Mutations in a minibinder against a Nibrella SRPBCC family protein

The target is an SRPBCC family protein from Nibrella.

Target sequence: MTTNLTKSFDVEQPIDLVWATLTDPPQIVDCVPGASLTEQVDADNYKGYVGLKFGPVKAGYDGLVTFVERDAVNKKMALKGMGIDSKGKGNAEMLMNATLTEVNGMTHVEATMDISITGMLAQFGARLINDVSNQVFDQFVNNFKKKLATAGIESGEAPAESTAEESKSGIGGFIKKLF

Starting binder sequence: DDEERRLLDEFERAIRAGAPRAAIEAAKERALERFYYTLRANLGKDGGFRPFSPEVDAAMDRLFALIEEAERIFNQ

The predicted pose of the binder on its target:
Amino acid sequence: MTTNLTKSFDVEQPIDLVWATLTDPPQIVDCVPGASLTEQVDADNYKGYVGLKFGPVKAGYDGLVTFVERDAVNKKMALKGMGIDSKGKGNAEMLMNATLTEVNGMTHVEATMDISITGMLAQFGARLINDVSNQVFDQFVNNFKKKLATAGIESGEAPAESTAEESKSGIGGFIKKLF
Amino acid sequence: DDEERRLLDEFERAIRAGAPRAAIEAAKERALERFYYTLRANLGKDGGFRPFSPEVDAAMDRLFALIEEAERIFNQ
């Protein structure tokens, strides 16, 4: 079963910060409900796990996430995810494309997701998959916005190194604290 | 609930009676439509499903077992 989703959101943060965070799986994995990274295979390939509650039983997917494209100049990325149901004979594949643009001092993120699923959940058709995907996406966006707000706080919390100078420099100082 | 049980009974009867494939698939689809609303009602903000009652859990297990059995028949 295959379905396509298009989602977008705005973040009140500089585009370079949003880009750096969004293209770094260790930073974004805790924004995805039930997800964890288990291994970075190389620069483009990450292994992970996504657990999903299904009544009293957790269903899980062991997966591989691959960056197909990370174009920092045009702020375009493509991410391919592949997963195998831990308990069933089902597979999930996702191709996400995202583009970031700067709008009125904010960052606009537009993402498209092509999702292919087999197995038990596929029996319910695209309607259920879309319902689940919408909830996960909304939770991701909320968590992502919190992470970026917290990153600003944690940068200010960075140990007693000269925070006064960097707090004045806007994006440049902010980026410097993150690295 | 009673409607979930009724639809599962219809699905199982179609399988046991050796009904034509189209009739078994129709009974499957009616059961799936009913259980979609059960799942949708329990869908949480994190994309997971809240715990079902033991009765609903058993009904879900039965549904998937009947689907697997129907698929075995179709592939034999």

All structures and mutational effects described here come from computation, and none has been measured in an experiment.

Round 1. D1S replaces the binder's first residue, an aspartate with no steady target contact. The mutation is computed to be favorable, and this design becomes the template, the base for further changes. S1 makes no steady contact either. Elsewhere, binder F52 gains packing against target F54 and binder M60 against target F124, while binder F64 loses its contact with F54. These distant shifts offer no clear explanation for the gain.

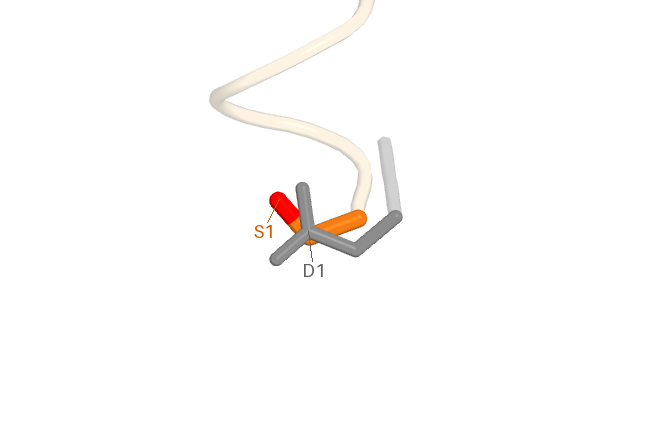
Binder mutation D1S, with the old side chain in gray and the new one in orange; target residues, blue in these close-ups, are too distant to appear. Each close-up shows one of several predicted models, with close polar atoms joined by dashes; some don't hold up in repeat predictions, and the text doesn't count them.

Round 2. E4K, G44R, D57N and D61I are made together. E4 in helix 1 and D61 in helix 3 have no steady target contact, loop residue G44 grazes target Q135, and D57 in helix 3 grazes target P56. The set is computed to be favorable and is carried forward. N57, I61 and M60 now pack against target P56, while K4 makes no steady contact and R44 stays marginal. Binder F64 regains target F54, although M60 loses target F124 and binder F49 loses backbone hydrogen bonds to target K53 and G55. Uncharged side chains probably suit the nonpolar proline ring better than two aspartates do, but no single mutation can be credited.

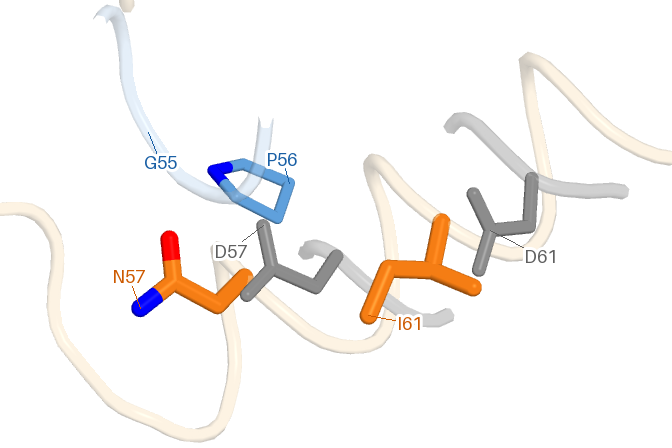
D57N and D61I beside target G55 and P56.

Round 3. F49Y adds a hydroxyl to a phenylalanine in the loop between binder helices 2 and 3, where it packs against target F54 and V132. The effect is computed to be strongly unfavorable, so F49 stays. Y49 keeps F54 but loses V132, and new contacts elsewhere, including a hydrogen bond from binder K28 to target Q123, do not compensate. This nonpolar site likely accommodates a hydroxyl poorly.

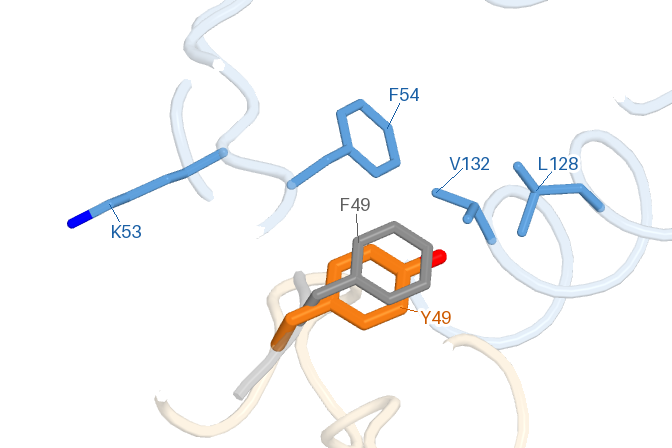
F49Y with target K53, F54, L128 and V132.

Round 4. This round combines F35I, L43Y, G48Y and N57T. In the template, F35 in helix 2 rests on target F124, loop residue L43 on target D131, V132 and Q135, and N57 on target P56; G48 has no steady contact. The combination is computed to be highly unfavorable and is dropped. The variant cannot be placed on the target with confidence, so its contacts are unknown. A bulky tyrosine may fit poorly at position 43, but any of the four mutations could contribute.

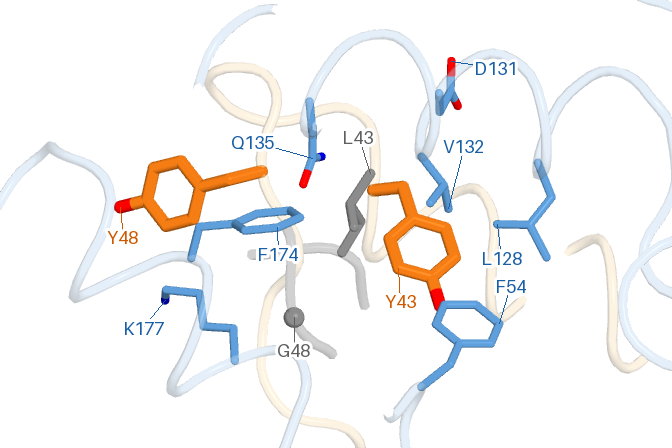
L43Y and G48Y with target F54, L128, D131, V132, Q135, F174 and K177.

Round 5. I61L exchanges the helix 3 isoleucine lying against target P56 for its isomer. The exchange is computed to be neutral, and the template keeps I61. L61 covers the same proline, suggesting that this contact is indifferent to where the aliphatic side chain branches.

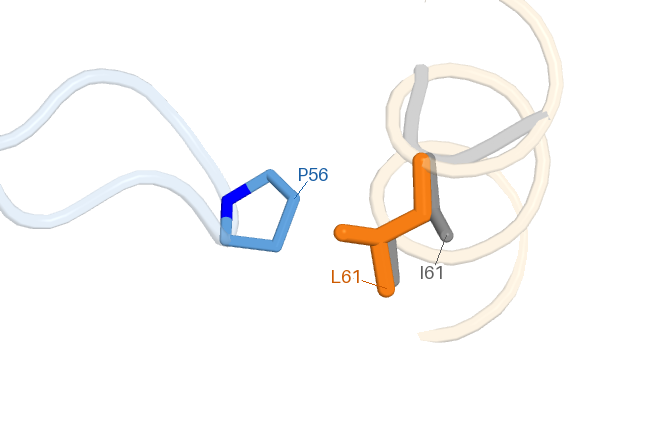
I61L next to target P56.

Round 6. L43N substitutes an amide for the loop leucine that contacts target D131, V132 and Q135. On its own, this mutation is computed to be strongly unfavorable, and it is not kept. No reliable bound arrangement emerges. Asparagine is close to leucine in shape but polar, so the likely cause is loss of hydrophobic packing against V132 and the side-chain carbons of its neighbors.

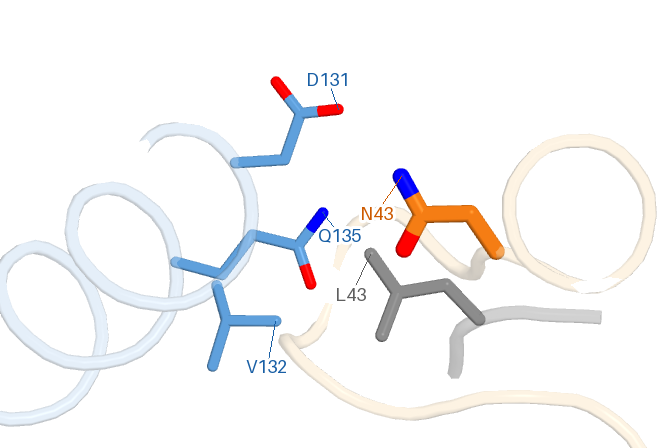
L43N with target D131, V132 and Q135.

Round 7. Y36E alters a helix 2 tyrosine that packs against target R127 and L128 and hydrogen-bonds to target D131. The result is computed to be unfavorable by a wide margin, leaving the template unchanged. E36 still touches L128 and hydrogen-bonds to the backbone of target G125 and L128, but no longer engages R127 or D131. Binder E33 loses its salt bridge to R127, binder F35 loses target F124, and binder R40 gives up packing on D131 to sit near the like-charged R127. The tyrosine ring probably supplies packing and also keeps the surrounding charges properly paired.

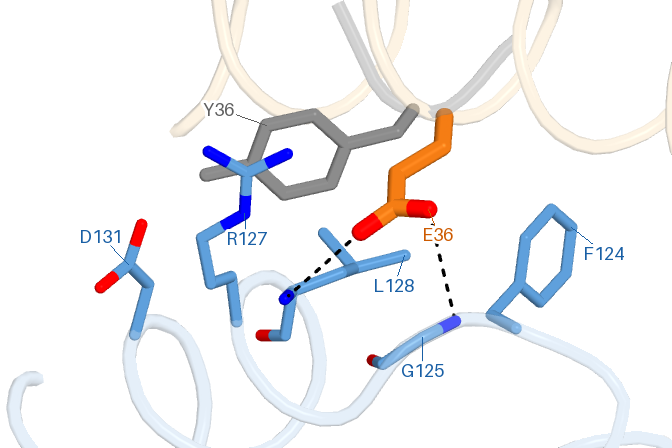
Y36E with target F124, G125, R127, L128 and D131.

Round 8. The mutations are F35Y, L43M, K45A and I67V. Beforehand, F35 packs against target F124 and L43 against target D131, V132 and Q135, while loop residue K45 only brushes target Q135 and Q139, and I67 in helix 3 brushes target Q123. Together they are computed to be strongly unfavorable, and none is retained. Y35 makes only slight contact with F124, M43 keeps all three of leucine's partners, A45 remains peripheral, and V67 packs against target M120 and Q123. Weaker packing on F124 or a poorer fit of the flexible methionine could matter, but the contacts do not identify the cause.

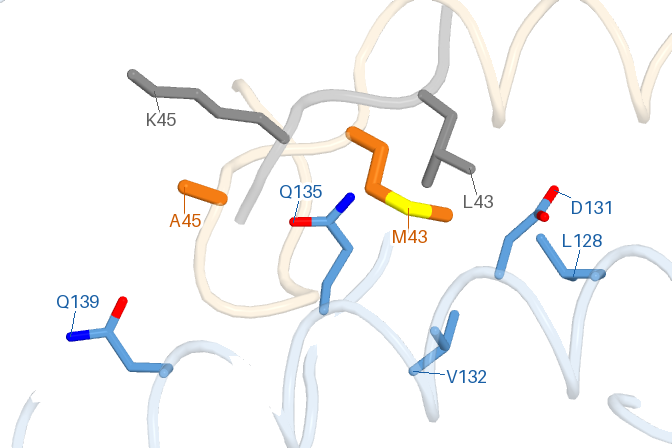
L43M and K45A with target L128, D131, V132, Q135 and Q139.

Round 9. F64T puts a small side chain in place of a helix 3 phenylalanine that touches target F54, M120 and F124. This mutation is computed to be favorable, and the variant becomes the new template. T64 keeps only M120, and binder F35 loses F124. However, binder M60 regains F124, Y36 adds packing against target D131, and K28 hydrogen-bonds to target Q123. Removing the ring may let neighboring side chains settle more closely. The K28 bond is unlikely to be the whole reason, since it also appears in the rejected variants of rounds 3, 7 and 8.

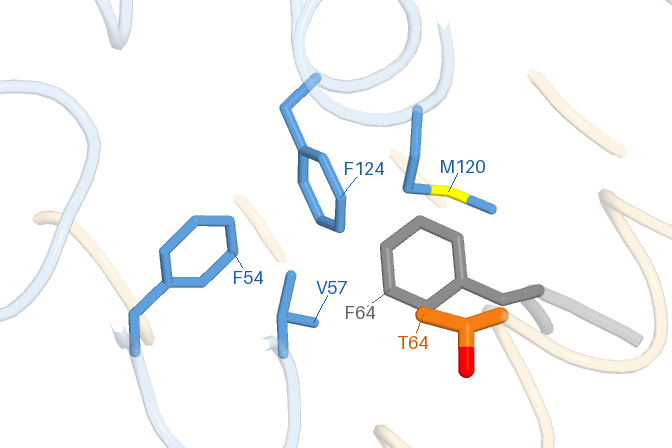
F64T with target F54, V57, M120 and F124.

Round 10. L32R introduces a charge into helix 2, where leucine packs against target Q123 and F124. The change is computed to be very unfavorable, so L32 remains. R32 hydrogen-bonds to the Q123 backbone but loses both packing contacts. The K28 bond to Q123 disappears, binder L39 loses target F54, and T64 shifts from target M120 to F124. One hydrogen bond apparently cannot replace nonpolar cover over F124.

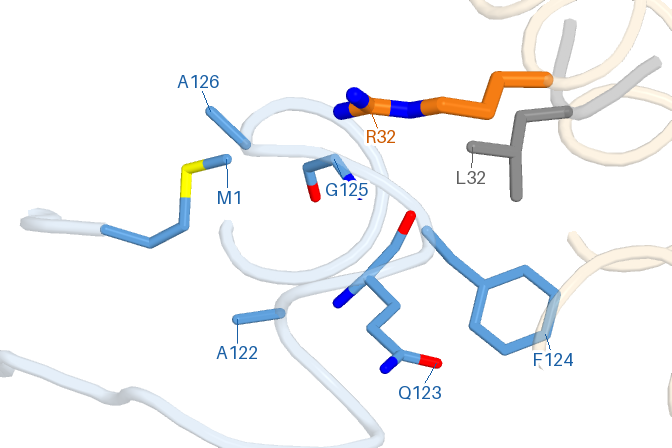
L32R with target M1, A122, Q123, F124, G125 and A126.

Round 11. Y36N, Y37F and R40A in helix 2 are combined with K45R in the loop. Y36 packs against target R127, L128 and D131 and hydrogen-bonds to D131, with which R40 packs and forms a salt bridge. Y37 lightly touches target R127, and K45 target Q135 and Q139. The group is computed to be unfavorable and is discarded. N36 makes only a hydrogen bond to the backbone of target F124, A40 scarcely reaches D131, F37 has no steady contact, and R45 stays marginal. As in round 7, binder E33 loses its salt bridge to R127. Removing two partners of D131 is a plausible cause, although the individual effects are not separated.

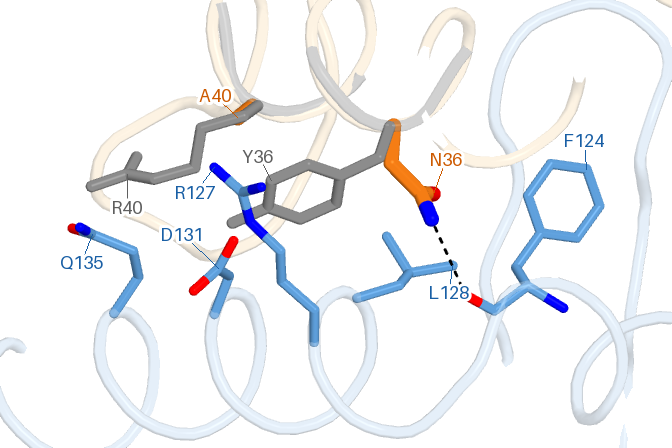
Y36N and R40A with target F124, R127, L128, D131 and Q135.

Round 12. E68Q removes the charge from a helix 3 glutamate that packs against target M120. Its effect is computed to be negligible, and E68 is kept. Q68 makes the same contact, which presumably relies on the carbon chain that both residues share.

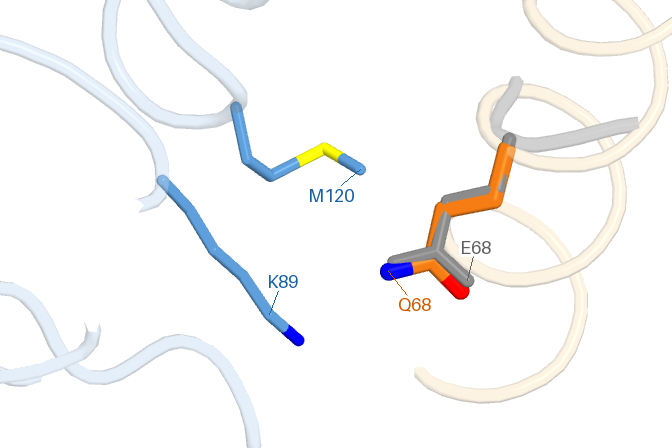
E68Q with target K89 and M120.

Round 13. G48V adds a branched side chain at a loop glycine with no steady target contact. It is computed to be essentially neutral and is not adopted. V48 also finds no steady partner, so the extra bulk appears to be tolerated without contributing to the interface.

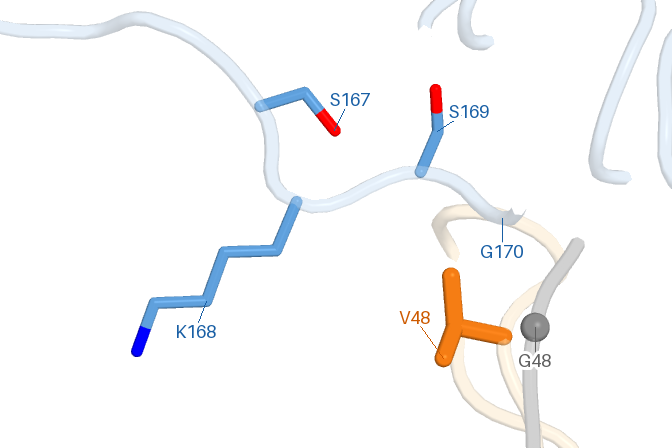
G48V with target S167, K168, S169 and G170.

Round 14. D46T changes a loop aspartate in slight contact with target P33, V136 and Q139. The mutation is computed to be strongly unfavorable, and the template stands. T46 only grazes target Q135 and Q139; binder F49 loses target L128, while N57 gains packing against target P56. The light contacts at position 46 do not account for so large an effect. The aspartate may instead help shape the loop that presents F49.

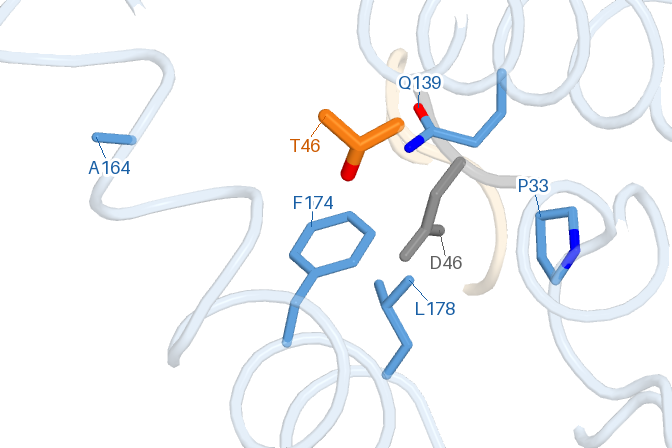
D46T with target P33, Q139, A164, F174 and L178.

Round 15. L43N, F49W and F52S in the loop accompany N57M in helix 3. In the template, L43 contacts target D131, V132 and Q135, F49 contacts target F54, L128 and V132, F52 lies against target F54 and G55, and N57 grazes G55 and P56. This set is computed to be highly unfavorable and is rejected. The model gives no dependable placement on the target. L43N alone had a similar effect in round 6, so it may suffice here, and the other three mutations cannot be judged.

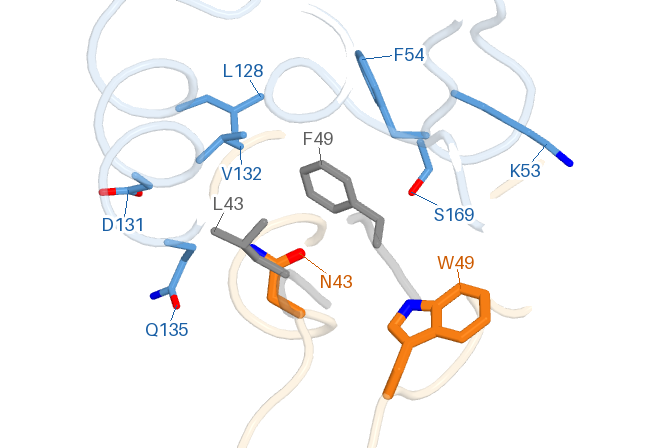
F49W and L43N, overlaid on the template's pose, with target K53, F54, L128, D131, V132, Q135 and S169.

The best design overall is the round 9 template, carrying D1S, E4K, G44R, D57N, D61I and F64T. It is computed to be far more favorable than the starting design, and its interface is predicted with confidence.

Final binder sequence: SDEKRRLLDEFERAIRAGAPRAAIEAAKERALERFYYTLRANLRKDGGFRPFSPEVNAAMIRLTALIEEAERIFNQ

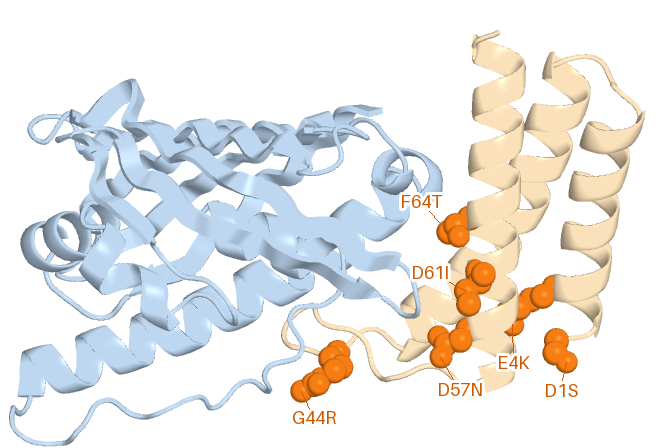
The final complex, with the target in pale blue, the binder in pale orange and side chains that differ from the start as orange spheres.

The predictions favor a binder that covers the target's nonpolar surface at F54, F124, L128 and V132. The best-supported choices are leucine at binder positions 32 and 43, phenylalanine at 49 and tyrosine at 36, with L39, F52, M60 and L63 completing the modelled packing. Around this patch, the model pairs binder Y36 and R40 with target D131, binder E33 with target R127, and binder K28 and E71 with target Q123. Isoleucine and leucine serve equally at position 61 against target P56. Beside target M120, position 64 does better with the small threonine than with phenylalanine, and position 68 accepts glutamate or glutamine.

The predictions argue against polar or charged replacements for binder L32 and L43, an added hydroxyl on F49, and trading Y36 for a smaller polar residue, even when new backbone hydrogen bonds form. They also favor keeping D46 despite its slight contact with the target.